The target is an acyl-CoA thioester hydrolase from Bacillaceae.

Target sequence: MHKTTSRIQIRYGETDQMGVVYHANYVIYLEIGRTDFLASLGFKYNEMEESGYVSPVLSIDVHYKKALRYGDTATVYTWLEAYDGLKMTYGYTIVNENGETAVAAKSVHLCVTREGFRPVRVRTAFPELNKAYKLVLEGDA

Starting nanobody, numbered sequentially along the chain: QVQLQESGGGLVQAGGSLRLSCAASGSVNGAYSMTWYRQAPGKQREWVATMQDTERPYYASSVEGRFTLSRDNAKNTVYLQMNSLKPEDTAVYYCNLKHRGEFYWGQGTQVTVSS

Structure prediction before any mutation:
Amino acid sequence: MHKTTSRIQIRYGETDQMGVVYHANYVIYLEIGRTDFLASLGFKYNEMEESGYVSPVLSIDVHYKKALRYGDTATVYTWLEAYDGLKMTYGYTIVNENGETAVAAKSVHLCVTREGFRPVRVRTAFPELNKAYKLVLEGDA
Amino acid sequence: QVQLQESGGGLVQAGGSLRLSCAASGSVNGAYSMTWYRQAPGKQREWVATMQDTERPYYASSVEGRFTLSRDNAKNTVYLQMNSLKPEDTAVYYCNLKHRGEFYWGQGTQVTVSS
């Protein structure tokens, strides 16, 4: 399985009054993981956006298991969970330094035109990304 | 057109080292990324490592800490230094290059790690 790792150093400003990472900041960590996953396939969001397309999030499903705190180092694991040519579903786990799961998550994305936000198939906008996603899934999806 | 040549495979004892090369020839200028995959007999192809352009390298967890990517831009060559080799690393290693939106594959090089 094509699964990337991203290391996150938890910052003081990401924590809340309970002394733990504020729940919304985990979504930012997912984005870091997703950006690294695309990079491991040879793709960068900014280059894709310059070609006239963007990738909005349709949904995010996040399950909070254990807290992370200022000073912790967390690891985000990211993989492609599903891909049907139109929608991409990414899978994630975020683990603490002891390997315990802090978060399990999924996110669903589209490719749309930058102007007008009209859905497009990945093979039309990015033929080589379409091939890369299919290659990643040919293993143990 | 770009052509890729893998080299550096061979037979090695467990705990040993090998250095694989993936050299690109043809019209390769500007940014490119290079990915190593491996496939053992009867198994699915497995991602090993990626060197994207000027970004940090990415490694599969099974090889992180043992394998190291490096690049020689003058030669358009990416190297995979494989240390502390295990019998489980036995496979045909393939390089894949992305350049200007196109993907290219090498023919593969055999790595065999004996116990």

All structures and binding outcomes here come from a model's predictions, and none has been measured.

What does G101L/F103M do to the binder's CDR3? It is predicted to be strongly beneficial and becomes the running best. G101 only grazes target E128, whereas leucine rests against target F43. Methionine keeps the old phenylalanine's contacts with F43 and E128. Covering more of that aromatic ring plausibly helps, though the edits are not tested separately.

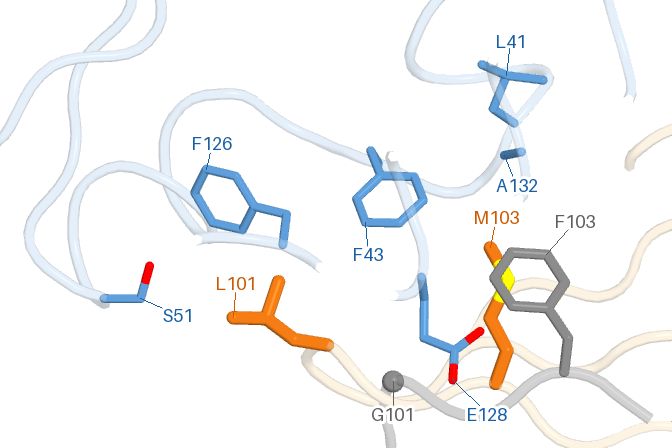
G101L/F103M near target F43, F126 and E128, with old side chains gray, new ones orange and target residues blue. Here and below, any dashes link polar atoms that lie close in one sampled model; the text goes by what most predictions agree on, which may be fewer bonds.

How does Q52N/L101T compare? The modelled interface deteriorates sharply. In CDR2, Q52 lies against target K44, while the shorter asparagine just brushes A39. Threonine, smaller and more polar than leucine, gives up target F43 and finds no stable partner.

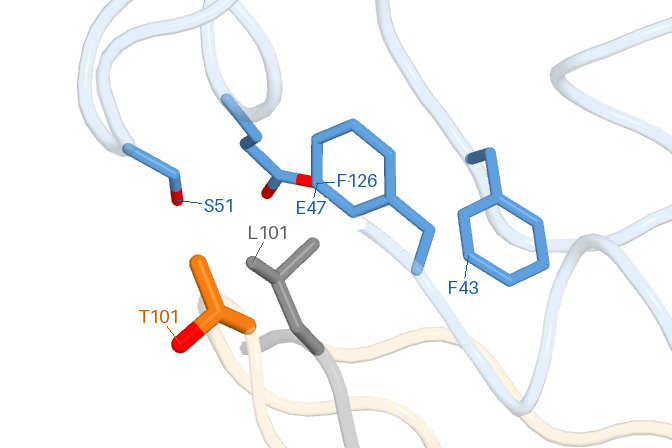
L101T with target F43, E47 and F126.

What follows from R56K/K98V? The pair is expected to enhance affinity and is carried forward. In CDR2, lysine keeps the salt bridge to target D36 but loses arginine's hydrogen bond to the T5 backbone. In CDR3, valine still sits against target G42 and F43, without lysine's hydrogen bond to G42 or salt bridge to E47. Meanwhile, binder L101 gains target M48, and framework W105 gains L135. The added nonpolar contact may outweigh the lost polar bonds.

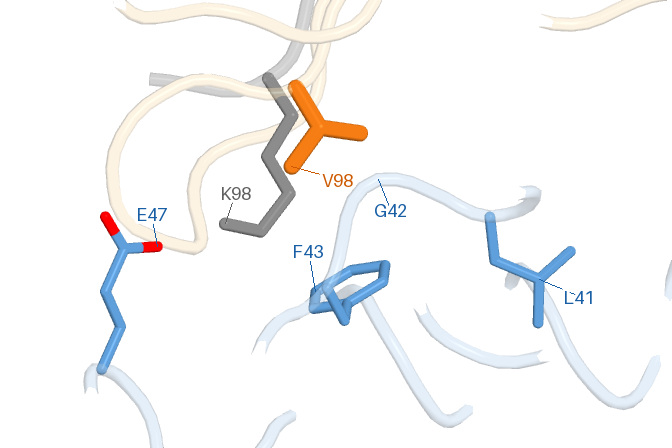
K98V with target G42, F43 and E47.

Next, what about Y58Q/M103H? The binder is far less likely to bind, by the model, which cannot place it reliably. In the running best, Y58 of CDR2 hydrogen-bonds to target D36 and covers A39 and S40, while M103 lies along E128 and K131. Glutamine can hydrogen-bond but lacks the broad ring, and histidine is stiffer and more polar than methionine. Either could matter.

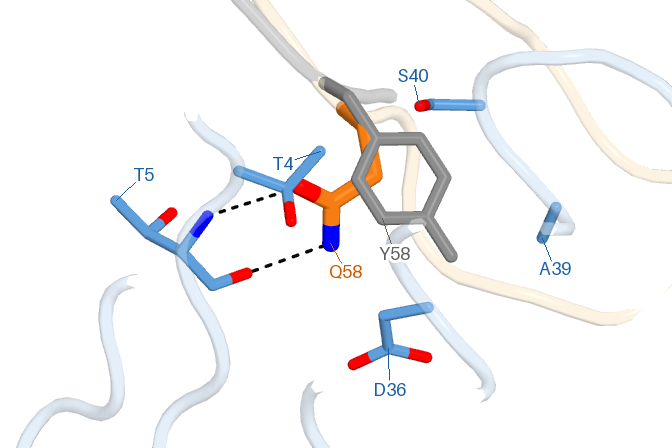
Y58Q with target D36, A39 and S40.

Where does V98G/M103N lead? It is predicted to be strongly deleterious, and the binder's position is again uncertain. Glycine removes the side chain that meets target G42 and F43, and asparagine offers less carbon surface to E128 and K131. CDR3 probably needs some of that nonpolar bulk.

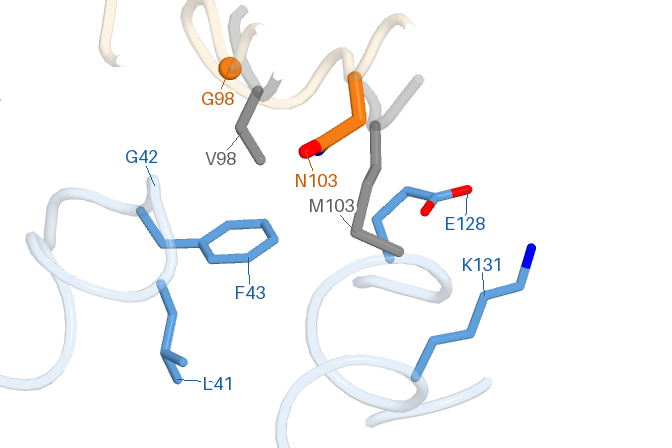
V98G/M103N with target G42, F43, E128 and K131.

What happens in CDR2 with D53S/Y58P? The modelled interface deteriorates greatly. Serine cannot maintain D53's salt bridge to target K44. Proline touches target T4 in place of tyrosine's partners D36, A39 and S40. Elsewhere, binder K56 loses its bridge to D36, binder E55 approaches that same acid, and framework Q44 leaves target E138. The disturbance thus spreads beyond the edited positions.

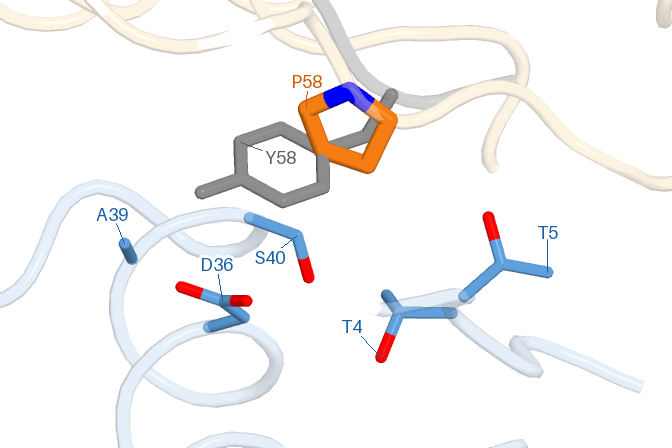
Y58P with target T4, D36, A39 and S40.

How does the model judge D53A/L101F? It expects a large reduction in affinity. Phenylalanine meets the same target residues as leucine (F43, E47, M48 and F126), and binder Q52 gains a hydrogen bond to the target's A39 backbone. Alanine, however, scarcely reaches target K44. The missing salt bridge is the visible suspect, although the ring may also fit less well.

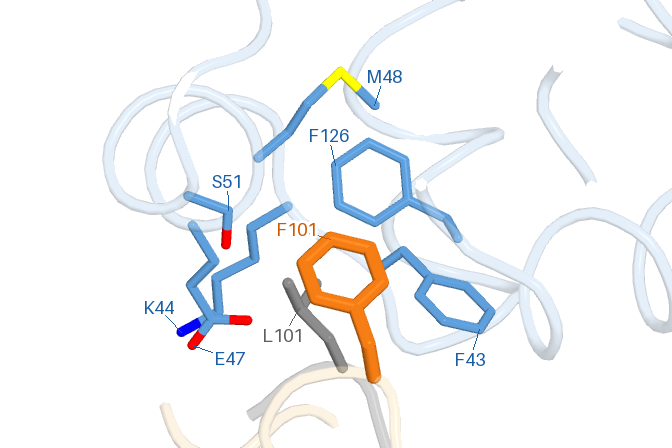
L101F with target F43, E47, M48 and F126.

And D53E/L101I, at the same positions? This round is predicted to be deleterious, though less severely. Glutamate retains the bridge to target K44 but brings its charge near E47. Isoleucine keeps target M48 and F126 while losing F43 and E47, and a new contact between binder S33 and target G42 does not compensate. Length and branching seem to matter even when the chemistry is conserved.

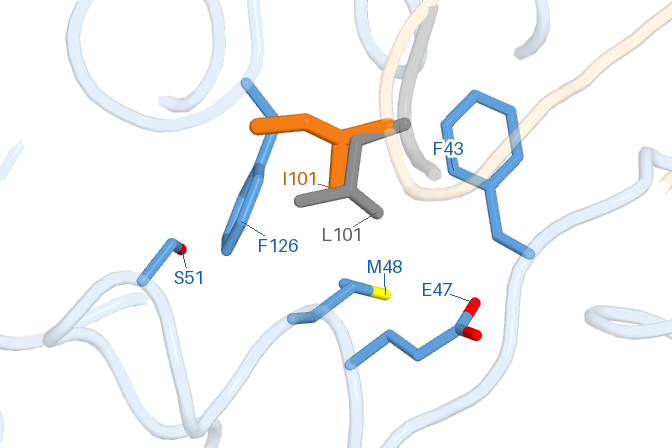
L101I with target F43, E47, M48 and F126.

What comes of Q52L/D53G? Binding becomes much less likely, by the model, and no dependable pose emerges. Q52 makes only a glancing contact with target A39 in the running best, so the clearer loss is the acid that pairs with K44. Glycine may also loosen CDR2.

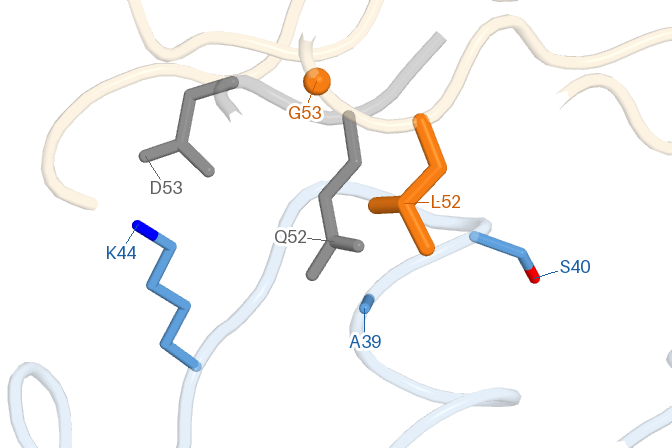
Q52L/D53G with target A39, S40 and K44.

How does CDR3 take V98P/L101V? The modelled interface deteriorates substantially. Proline preserves the contacts with target G42 and F43, but valine at 101 leaves the patch around F43, M48 and F126 and merely skims E128. Framework Q44 also loses target E138. Binder M103 gains a backbone hydrogen bond to E128 and binder E102 moves away from that acid, apparently too little to offset the vacated patch.

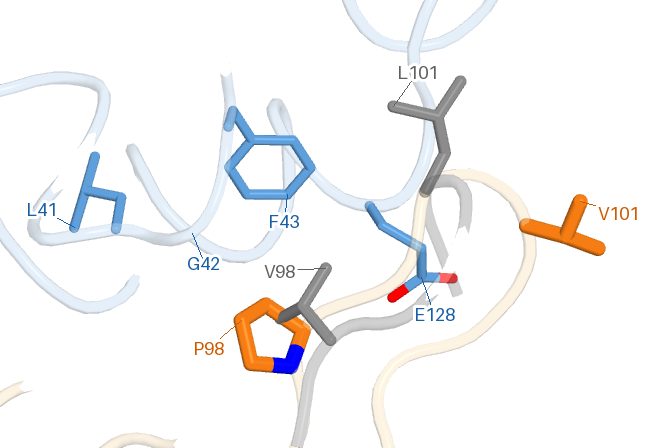
V98P/L101V with target G42, F43 and E128, the old binder overlaid on the new pose.

What is the effect of S33L/R100D? It is expected to reduce affinity greatly, leaving the binding mode unresolved. S33 in CDR1 and R100 in CDR3 only lightly touch target G42 and E47, respectively, so lost contacts explain little. Leucine might crowd the target backbone, or aspartate might repel E47.

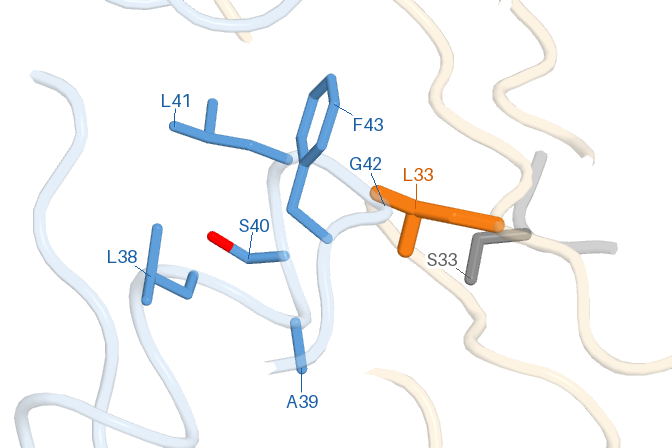
S33L with target S40, L41 and G42, the variant overlaid on the earlier pose.

How does T50N/K56D fare in CDR2? The prediction is strongly deleterious, with no trustworthy placement. T50 nestles against target S40 and hydrogen-bonds to its backbone, a geometry asparagine may not reproduce. Aspartate at 56 would face target D36 with a like charge where lysine forms a salt bridge.

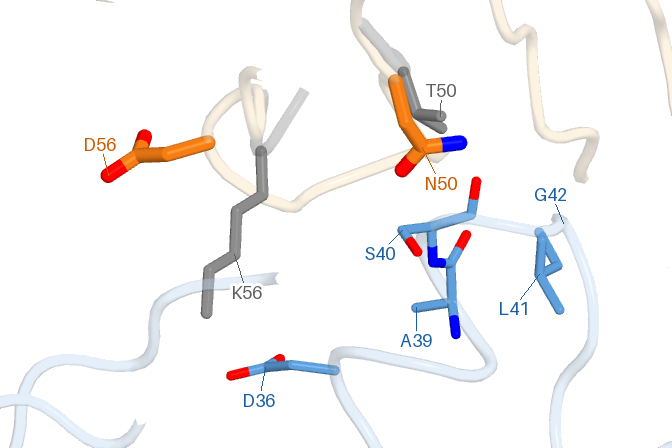
T50N/K56D with target D36 and S40, the variant overlaid on the earlier pose.

What does T35S/V98H bring? A marked deterioration of the modelled interface. Serine in CDR1 remains as marginal to target S40 as threonine is. Histidine keeps target G42 and F43 and adds a hydrogen bond to the G42 backbone. Yet binder L101 loses target E47 and M48, and framework R45 loses L135. A larger residue at 98 may gain a local bond while unseating other contacts.

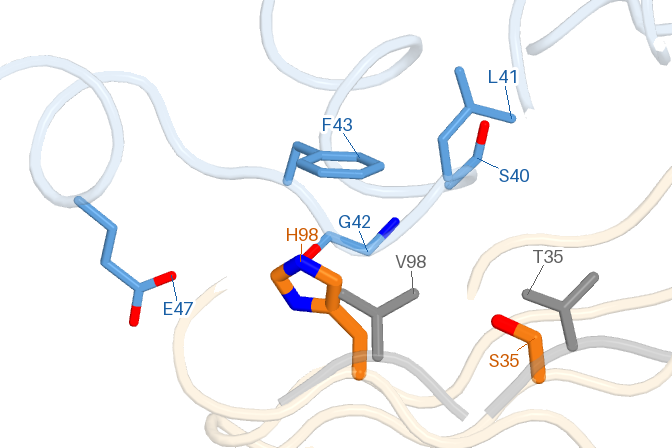
T35S/V98H with target S40, G42 and F43.

Does exchanging side chains through V98L/L101V matter? The binder is much less likely to bind, by the model, and has no settled pose. The loop's composition is unchanged, but leucine may be too large beside target G42 and valine too short to span F43, M48 and F126.

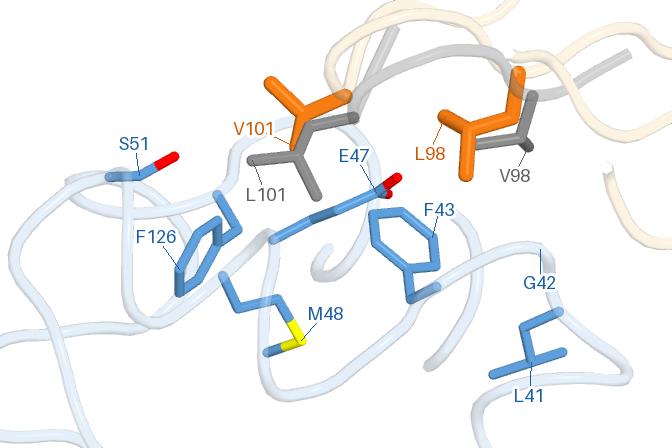
V98L/L101V with target G42, F43, M48 and F126.

What about the charges in A31D/E102K? The pair is predicted to be beneficial and joins the running best. Position 31 in CDR1 has no lasting target contact before or after. In CDR3, E102 sits near target E128, acid against acid, while lysine touches it lightly without forming a salt bridge. Binder M103 also gains a backbone hydrogen bond to E128. Relief of repulsion is the likely explanation, although D31 could contribute.

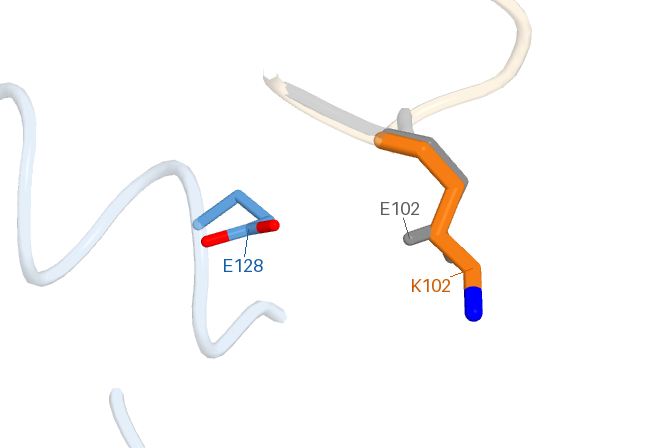
E102K with target E128.

What does the model make of R100L/L101D? It expects affinity to fall steeply. Leucine at 100 loses arginine's faint contact with target E47, and aspartate at 101 withdraws from the hydrophobic patch, just grazing F43 and E128. Binder D53 ends up near target E47, and M103 loses its backbone hydrogen bond. Burying a carboxylate among nonpolar residues is costly, which may explain the retreat.

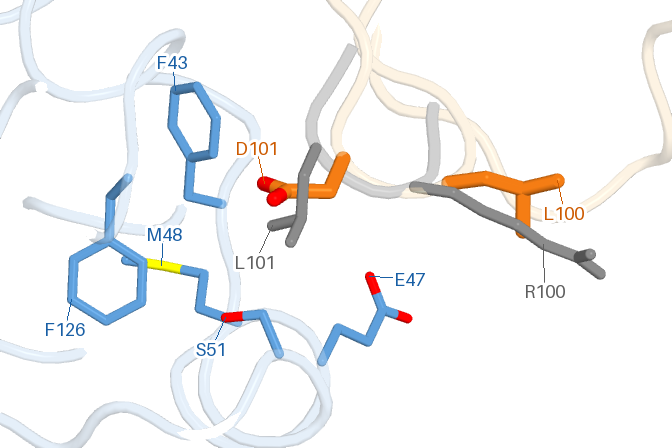
R100L/L101D with target F43, E47, M48 and F126.

Where does V98Y/M103D leave the design? It is far less likely to bind, by the model, which cannot locate it with confidence. Tyrosine may overfill valine's place at target G42 and F43. Aspartate would set a negative charge beside target E128, where methionine lies comfortably.

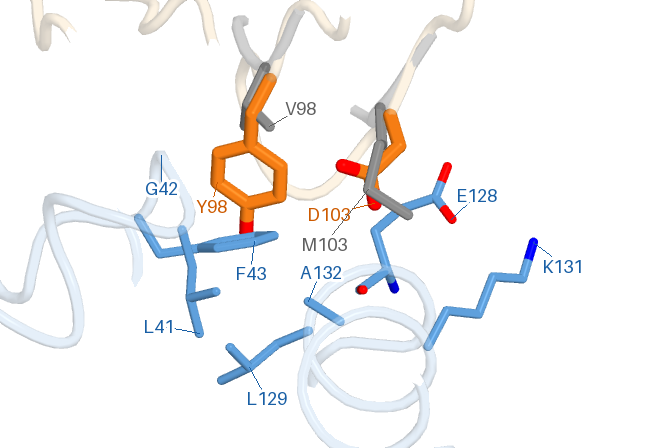
V98Y/M103D with target G42, F43, E128 and K131, the variant overlaid on the earlier pose.

What results from K56T/Y58R? The modelled interface deteriorates. Threonine loses the salt bridge to target D36, and arginine at 58 takes it over but gives up tyrosine's contacts with A39 and S40. Binder S33 and Q52 pick up target G42 and K44, respectively, while M103 loses its hydrogen bond to E128. Pairing with D36 alone seems not to replace what lysine and tyrosine provide together.

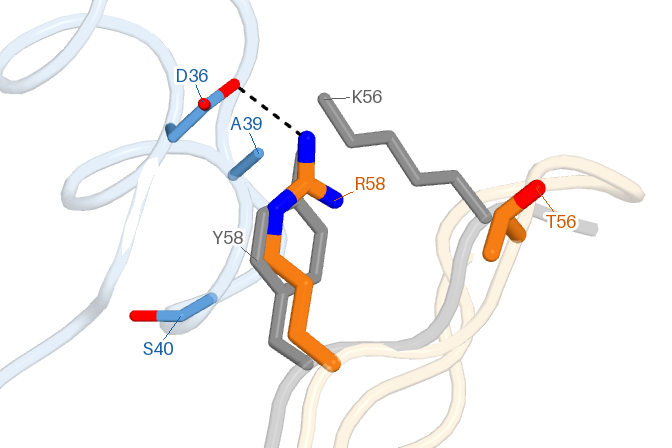
K56T/Y58R with target D36, A39 and S40.

The best design overall carries A31D/R56K/K98V/G101L/E102K/F103M. It has a confidently modelled interface and is predicted to bind far better than the start.

Final sequence: QVQLQESGGGLVQAGGSLRLSCAASGSVNGDYSMTWYRQAPGKQREWVATMQDTEKPYYASSVEGRFTLSRDNAKNTVYLQMNSLKPEDTAVYYCNLVHRLKMYWGQGTQVTVSS

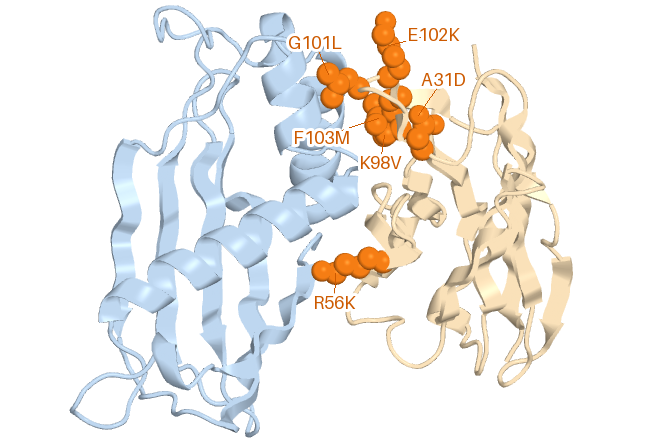
The final complex, with the target pale blue, the binder pale orange and side chains that differ from the start as orange spheres.

What, then, does this target want? With the caution that every edit is tested in a pair, the predictions favor a closely fitted, nonpolar CDR3: compact valine at 98 against target G42 and F43, leucine at 101 across F43, E47, M48 and F126, and methionine at 103 along E128 and K131.

In CDR2, they favor polar partners: T50 for the target's S40 backbone, a short acid at 53 for K44, and a base at 56 with tyrosine at 58 for D36. The framework, never edited, supplies W47 against target H2, T4 and S40, Q44 against E138, and Y37, R45 and W105 around L135.

The predictions argue against placing acids near target D36, E47 or E128, removing or enlarging binder V98, shortening L101 or making it polar, and giving up the D53 salt bridge or the Y58 ring.